A nanobody against ribosomal protein L7ae

The starting design is a nanobody modelled against the 50S ribosomal protein L7ae from Negativicutes. All structures and binding outcomes here come from computation, not measurement.

Target: MNDQKLASLLGLAQKAGKIASGELSVEKAVKSGKARLIIIASDSSDGTKKKYRDMSQYYQVPLHEVLTKQQLGNCIGKEYRAALTIVDKGFSNAVLKALMQ

Starting design: QVQLQESGGGSVQAGGSLKLSCAASGRTTNFAFMGWFRQAPGQDREFVATIRRDGTAIYADSVKGRFTISRDNAKNTGYLQMNSLKPEDTAVYYCAAIESVVYVSRESYPYWGQGTQVTVSS

Modelled complex:
């Protein structure tokens, strides 16, 4: 049910310039302390999921798994995306709230 | 192995205040999120508020501005200050916690307290 709200929030965050997407960009945002929430696609490979789980645990950045790679890319007007991160506290809190409800 | 114990529930008149506490004990002391849910008779359990280890708080719309969630990481204790209480806040309030930041969602809360009754009369 909340997948459509989540996709809309991610689209708004992208429009505001608050999404980093793609492996290198997400990694940079996490390591620099800018990443507030990591989203990975549910159909990502086990290796990809492990990479982001380990990154989430090490840097203490919340992680959620949802949507497909196609859906994540579409939310932000891009092609397939295995992962993205929100780099804004306000948008991150809005998404976390939606995940808790 | 991990136990959560709520306290501070009770009865109060509309407009009153209560402060709930949730003491955590067991093998882990560093929960990524500590939160509160509530359940009125005949209804599904609903999200109230959650707070990250770093103090970032998230509230349901129905309680925002009236409730304040906080935590003391050194004491393994979470708190919910409830002000301007309304009869519709009447429910059993449950403390819940998530150990890890990995896979955060409503479904990720593996640890729950027994619940504490809050009753708000008009």

Numbering is sequential along each chain, not by an antibody scheme. Binder CDR3 lies along a target strand, where V101, Y103 and V104 make backbone hydrogen bonds to target L63. Binder F33, F47, T50, R106 and Y109 surround target M100, and binder D61 forms a salt bridge with target K97. Each mutant is compared with the parent sequence, the best design so far. Edited positions are always the binder's.

Problem: How do Y to H at position 103 and V to W at 104 affect recognition of the target?

Solution: Predicted recognition suffers. Both CDR3 residues lose their backbone bonds to target L63, and W104 makes no stable contact. Binder R106 also releases target L99 and M100. The bulky tryptophan may not fit against the strand.

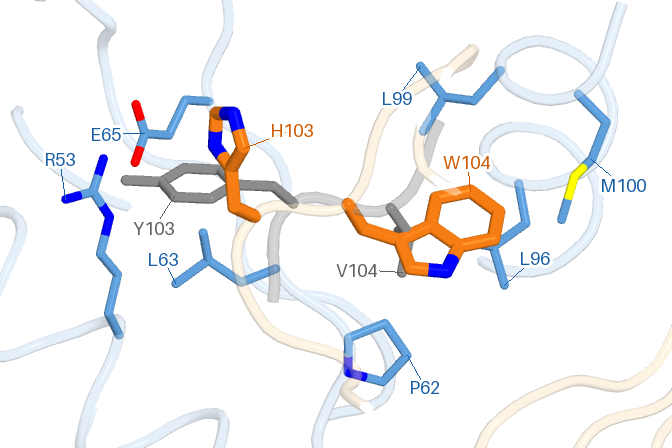
V to W at 104 and Y to H at 103 near target R53, P62, L63 and E65, with old side chains gray, new ones orange and target residues blue. Dashes in these pictures mark polar contacts in a single prediction; the text counts only contacts that most of the models share.

Problem: Is the binder improved by F to I at position 33, R to W at 53, V to I at 104 and Y to W at 109?

Solution: It appears not; predicted binding worsens greatly. The parent's residues touch target M100, Q60 and the strand, whereas the mutant cannot be placed reliably. No single edit can be blamed.

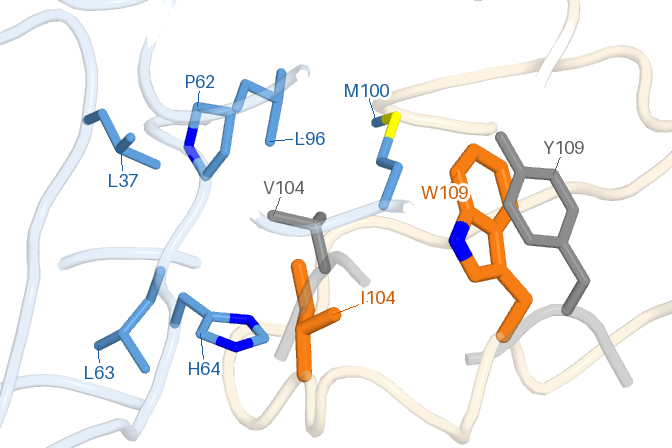
V to I at 104 and Y to W at 109 near target P62, L63, H64 and M100.

Problem: Does R to G at position 106 disrupt association with the target?

Solution: Yes, modelled association is disrupted, and the pose becomes uncertain. R106 rests on target M100 and bonds backbone to backbone with target L99. Glycine removes the side chain and probably loosens CDR3.

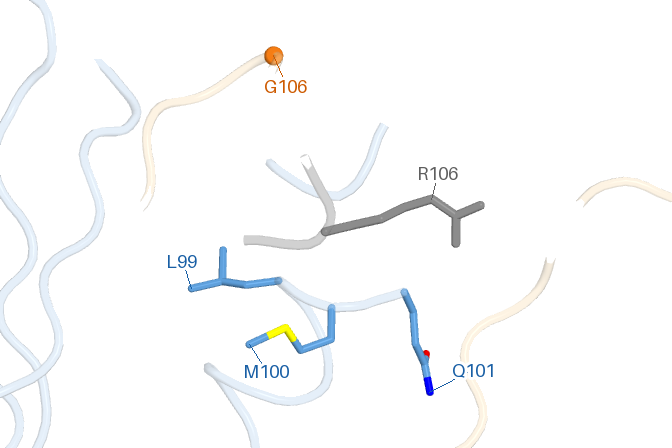
R to G at 106, overlaid on the parent's pose, near target L99, M100 and Q101.

Problem: Is binding gained or reduced with Y to F at position 109?

Solution: Gained, by prediction, and this mutant becomes the parent sequence. Both rings contact target M100. Shedding the hydroxyl plausibly suits the nonpolar methionine.

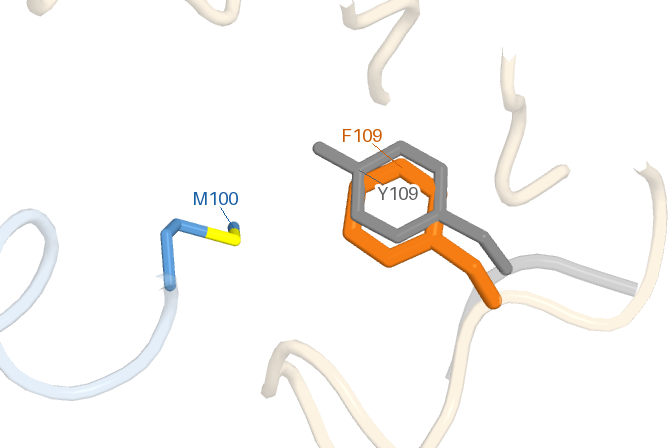
Y to F at 109 beside target M100.

Problem: How would you rate E to P at position 107?

Solution: Very harmful to predicted binding, most likely. E107 only grazes target M1, and proline grazes target M100. Elsewhere, binder F47, V102 and Y103 lose contacts with target Q101, Q57 and R53, respectively, suggesting that the rigid proline distorts CDR3.

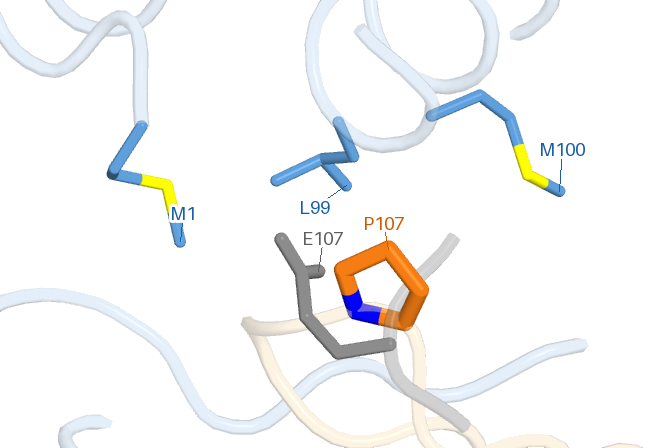
E to P at 107 near target M1, L99 and M100.

Problem: Does binding rise after V to S at position 102 and Y to S at 103?

Solution: No, predicted binding stays about flat, and the parent is kept. S103 gives up tyrosine's hydrogen bonds and packing with target R53 and E65, and its backbone bond to target L63. S102 adds hydrogen bonds to target Q57 and the backbone of target R53, which may compensate.

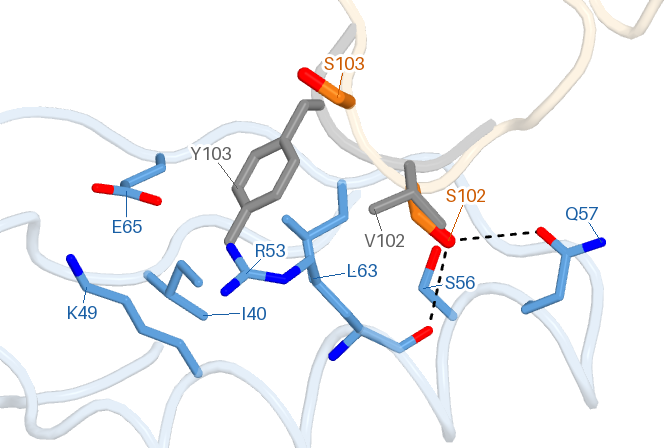
V to S at 102 and Y to S at 103 near target R53, Q57, L63 and E65.

Problem: What do I to L at position 98 and Y to S at 103 do to recognition?

Solution: Predicted recognition improves, and both edits enter the parent sequence. Neither residue at 98 has a lasting target contact, and S103 merely brushes target L63. The contacts do not explain the gain, but tyrosine's bonds appear dispensable.

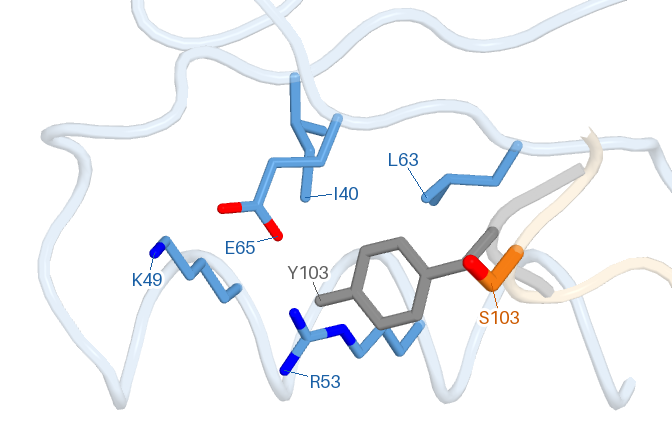
Y to S at 103 near target R53, L63 and E65.

Problem: Is the binder improved by T to S at position 29, N to S at 30, R to L at 52 and F to Y at 109?

Solution: It appears not; predicted binding worsens. Positions 29 and 30 stay clear of the target, and L52 touches target P62 less than arginine does. Binder F33 gains target P62 and T56 gains target K89, but T50 loses target M100. Undoing the earlier gain at 109 is a plausible cause.

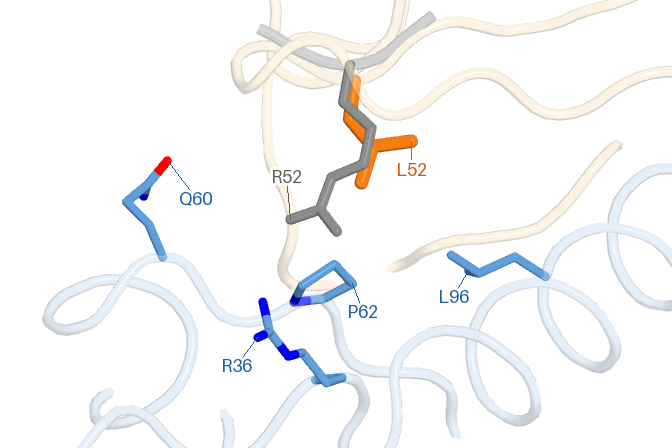
R to L at 52 near target R36, Q60, P62 and L96.

Problem: Does N to S at position 30 disrupt association?

Solution: No, computed association is essentially unaffected, and the parent stands. Neither CDR1 side chain engages the target, though binder R52 gains a hydrogen bond to the backbone of target Q60.

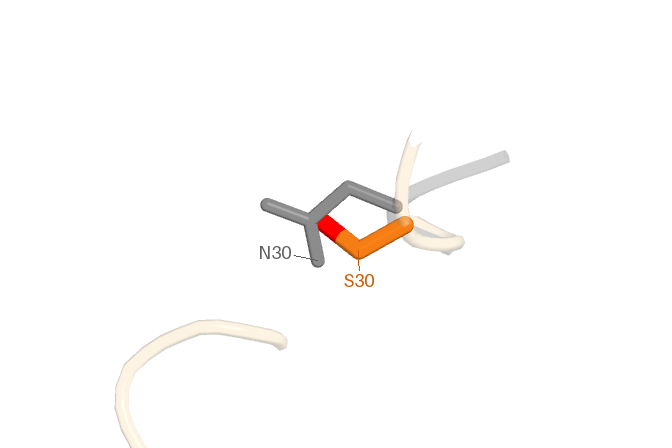
N to S at 30, with no target residue close enough to draw.

Problem: Is binding gained or reduced with F to I at position 109?

Solution: Sharply reduced in the prediction, with no dependable pose. Isoleucine is also nonpolar, so the contact with target M100 seems to need a flat aromatic ring, a common partner for methionine.

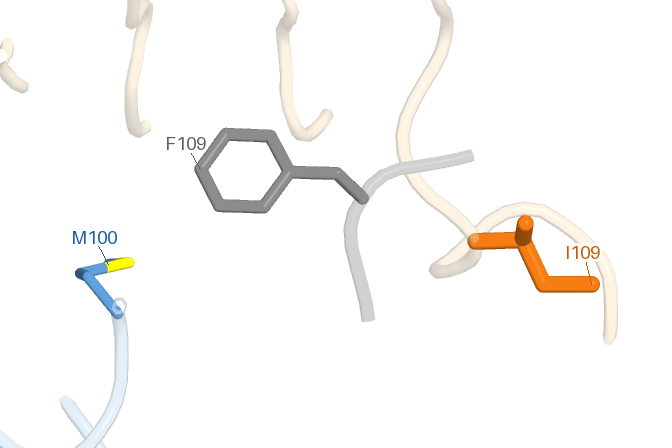
F to I at 109, overlaid on the parent's pose, beside target M100.

Problem: How would you rate S to N at position 100 with F to L at 109?

Solution: Very harmful to modelled binding, most likely; the mutant's placement is uncertain. S100 only skims target Q57, so losing the ring against target M100 is the likelier cause.

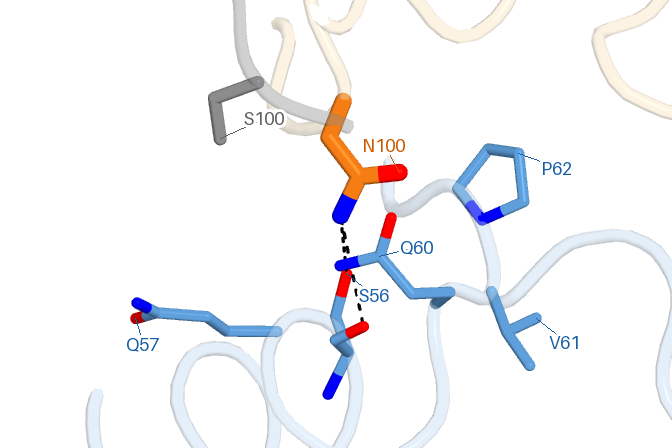
S to N at 100 near target S56, Q57 and Q60.

Problem: Does binding rise after R to L at position 52, S to L at 103, S to G at 108 and F to Y at 109?

Solution: No, predicted binding falls steeply. L103 packs against target R53 and E65 and restores the backbone bond to target L63. However, L52 hardly reaches target P62, and binder T50, I58 and R106 lose contacts with target M100, N93 and L99, respectively. Those losses may outweigh the local gain.

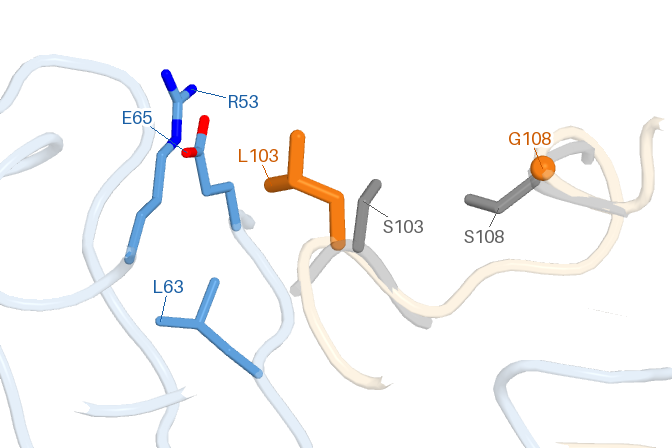
S to L at 103 and S to G at 108 near target R53, L63 and E65.

Problem: How do F to D at position 33 and R to M at 52 affect recognition?

Solution: Predicted recognition suffers badly, and no trustworthy pose emerges. In the parent, these residues lie against target M100 and P62, respectively. A charged aspartate beside methionine is probably costly, though that edit is not tested alone.

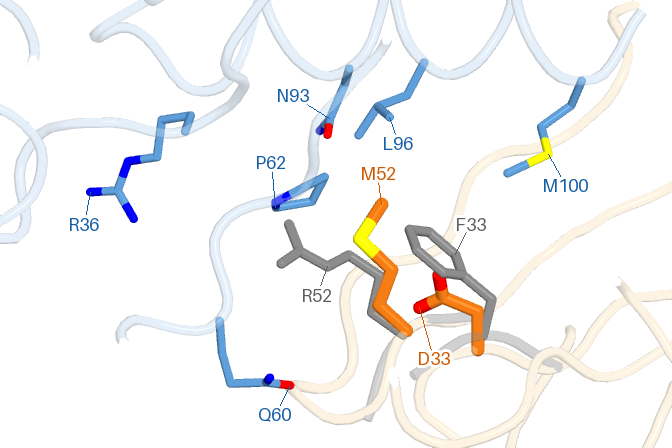
R to M at 52 and F to D at 33, overlaid on the parent's pose, near target P62, L96 and M100.

Problem: Is the binder improved by R to Y at position 53, V to T at 102, S to N at 103 and V to N at 104?

Solution: It appears not; predicted binding is far worse and the pose unresolved. Binder R53 normally bonds to target Q60, while V102 packs against target S56 and Q57, and V104 against target P62. Making that CDR3 stretch more polar may contribute.

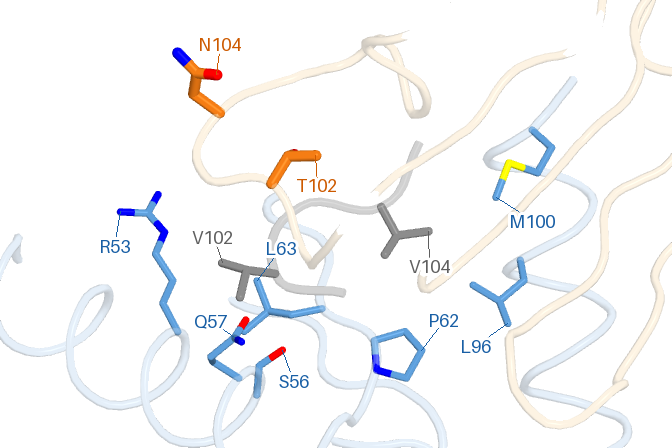
V to N at 104 and V to T at 102, overlaid on the parent's pose, near target S56, Q57, P62 and L63.

Problem: Do N to S at position 30, R to L at 52, S to E at 100 and P to E at 110 disrupt association?

Solution: No, modelled association is promoted, and all four edits join the parent sequence. L52 lightly touches target P62 and L96, while binder F33 gains target P62 and T56 gains target K89. E100 only grazes target Q57, and S30 and E110 make no stable contact. A more negative binder may suit this lysine-rich target, but no edit can take the credit. Both earlier L52 mutants, which fare worse, carry Y109 and lack these glutamates.

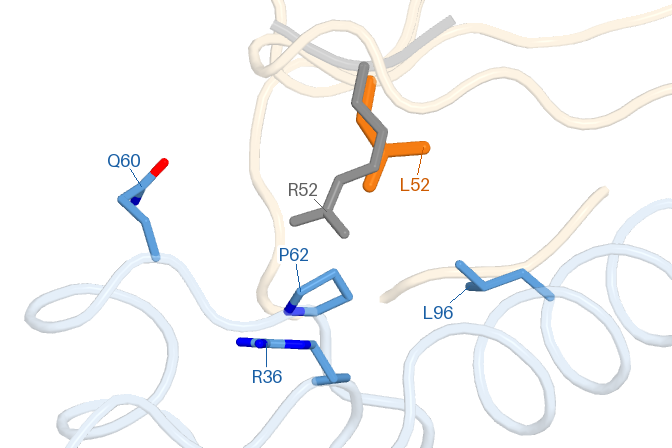
R to L at 52 near target R36, Q60, P62 and L96.

Problem: Is binding gained or reduced with L to S at position 52 and V to D at 102?

Solution: Greatly reduced, by prediction, with no reliable placement. The edits replace nonpolar side chains near target P62 and against target S56 and Q57. Since an earlier mutant tolerates serine at 102, burying a charge there may be the difficulty.

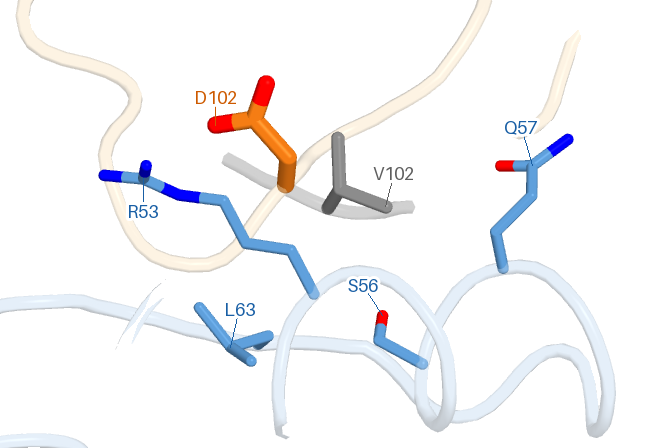
V to D at 102, overlaid on the parent's pose, near target R53, S56 and Q57.

Problem: How would you rate F to L at position 33 with F to N at 109?

Solution: Very harmful to predicted binding, most likely, and the pose is doubtful. Both rings rest on target M100, with F33 also covering target P62. Smaller side chains probably leave that surface poorly packed.

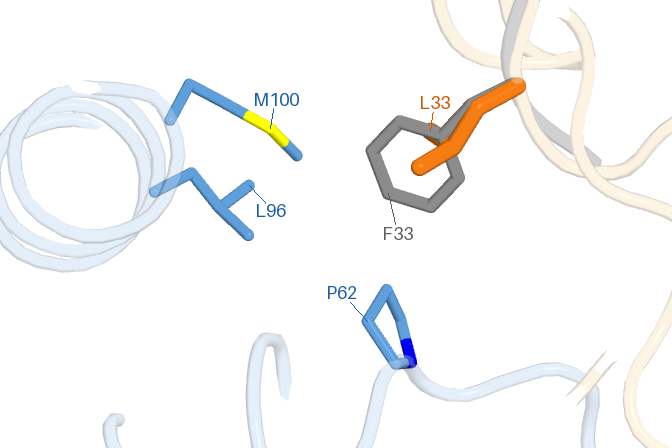
F to L at 33, overlaid on the parent's pose, near target P62, L96 and M100.

The best design carries S30, L52, L98, E100, S103, F109 and E110. It is predicted to bind far better than the start, with a confidently modelled interface.

Final design: QVQLQESGGGSVQAGGSLKLSCAASGRTTSFAFMGWFRQAPGQDREFVATILRDGTAIYADSVKGRFTISRDNAKNTGYLQMNSLKPEDTAVYYCAALEEVVSVSRESFEYWGQGTQVTVSS

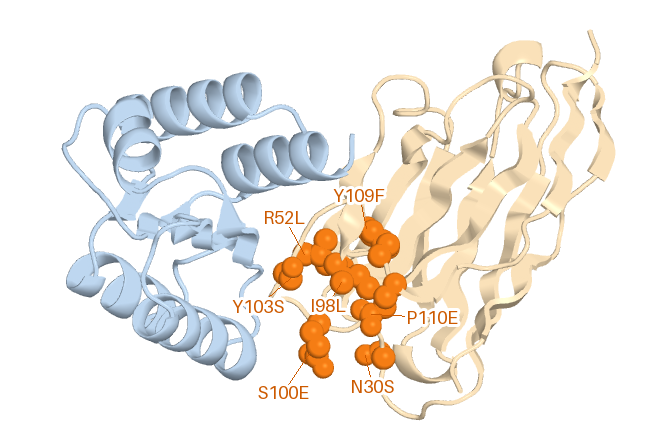
The final complex, with the target pale blue, the binder pale orange and side chains that differ from the start as orange spheres.

The predictions favor enclosing target M100 with binder F33, F47, R106 and F109, with the clearest evidence for phenylalanine at 109. They favor keeping V101 and V104 paired with the target strand at L63, and an uncharged residue at 102, while 103 can be small. The best model also retains binder R53 bonded to target Q60, I58 against target L96, and D61 paired with target K97. The predictions disfavor glycine at 106, proline at 107 and nonaromatic residues at 109. Replacing F33 or V104 also fares poorly, though only tested alongside other edits.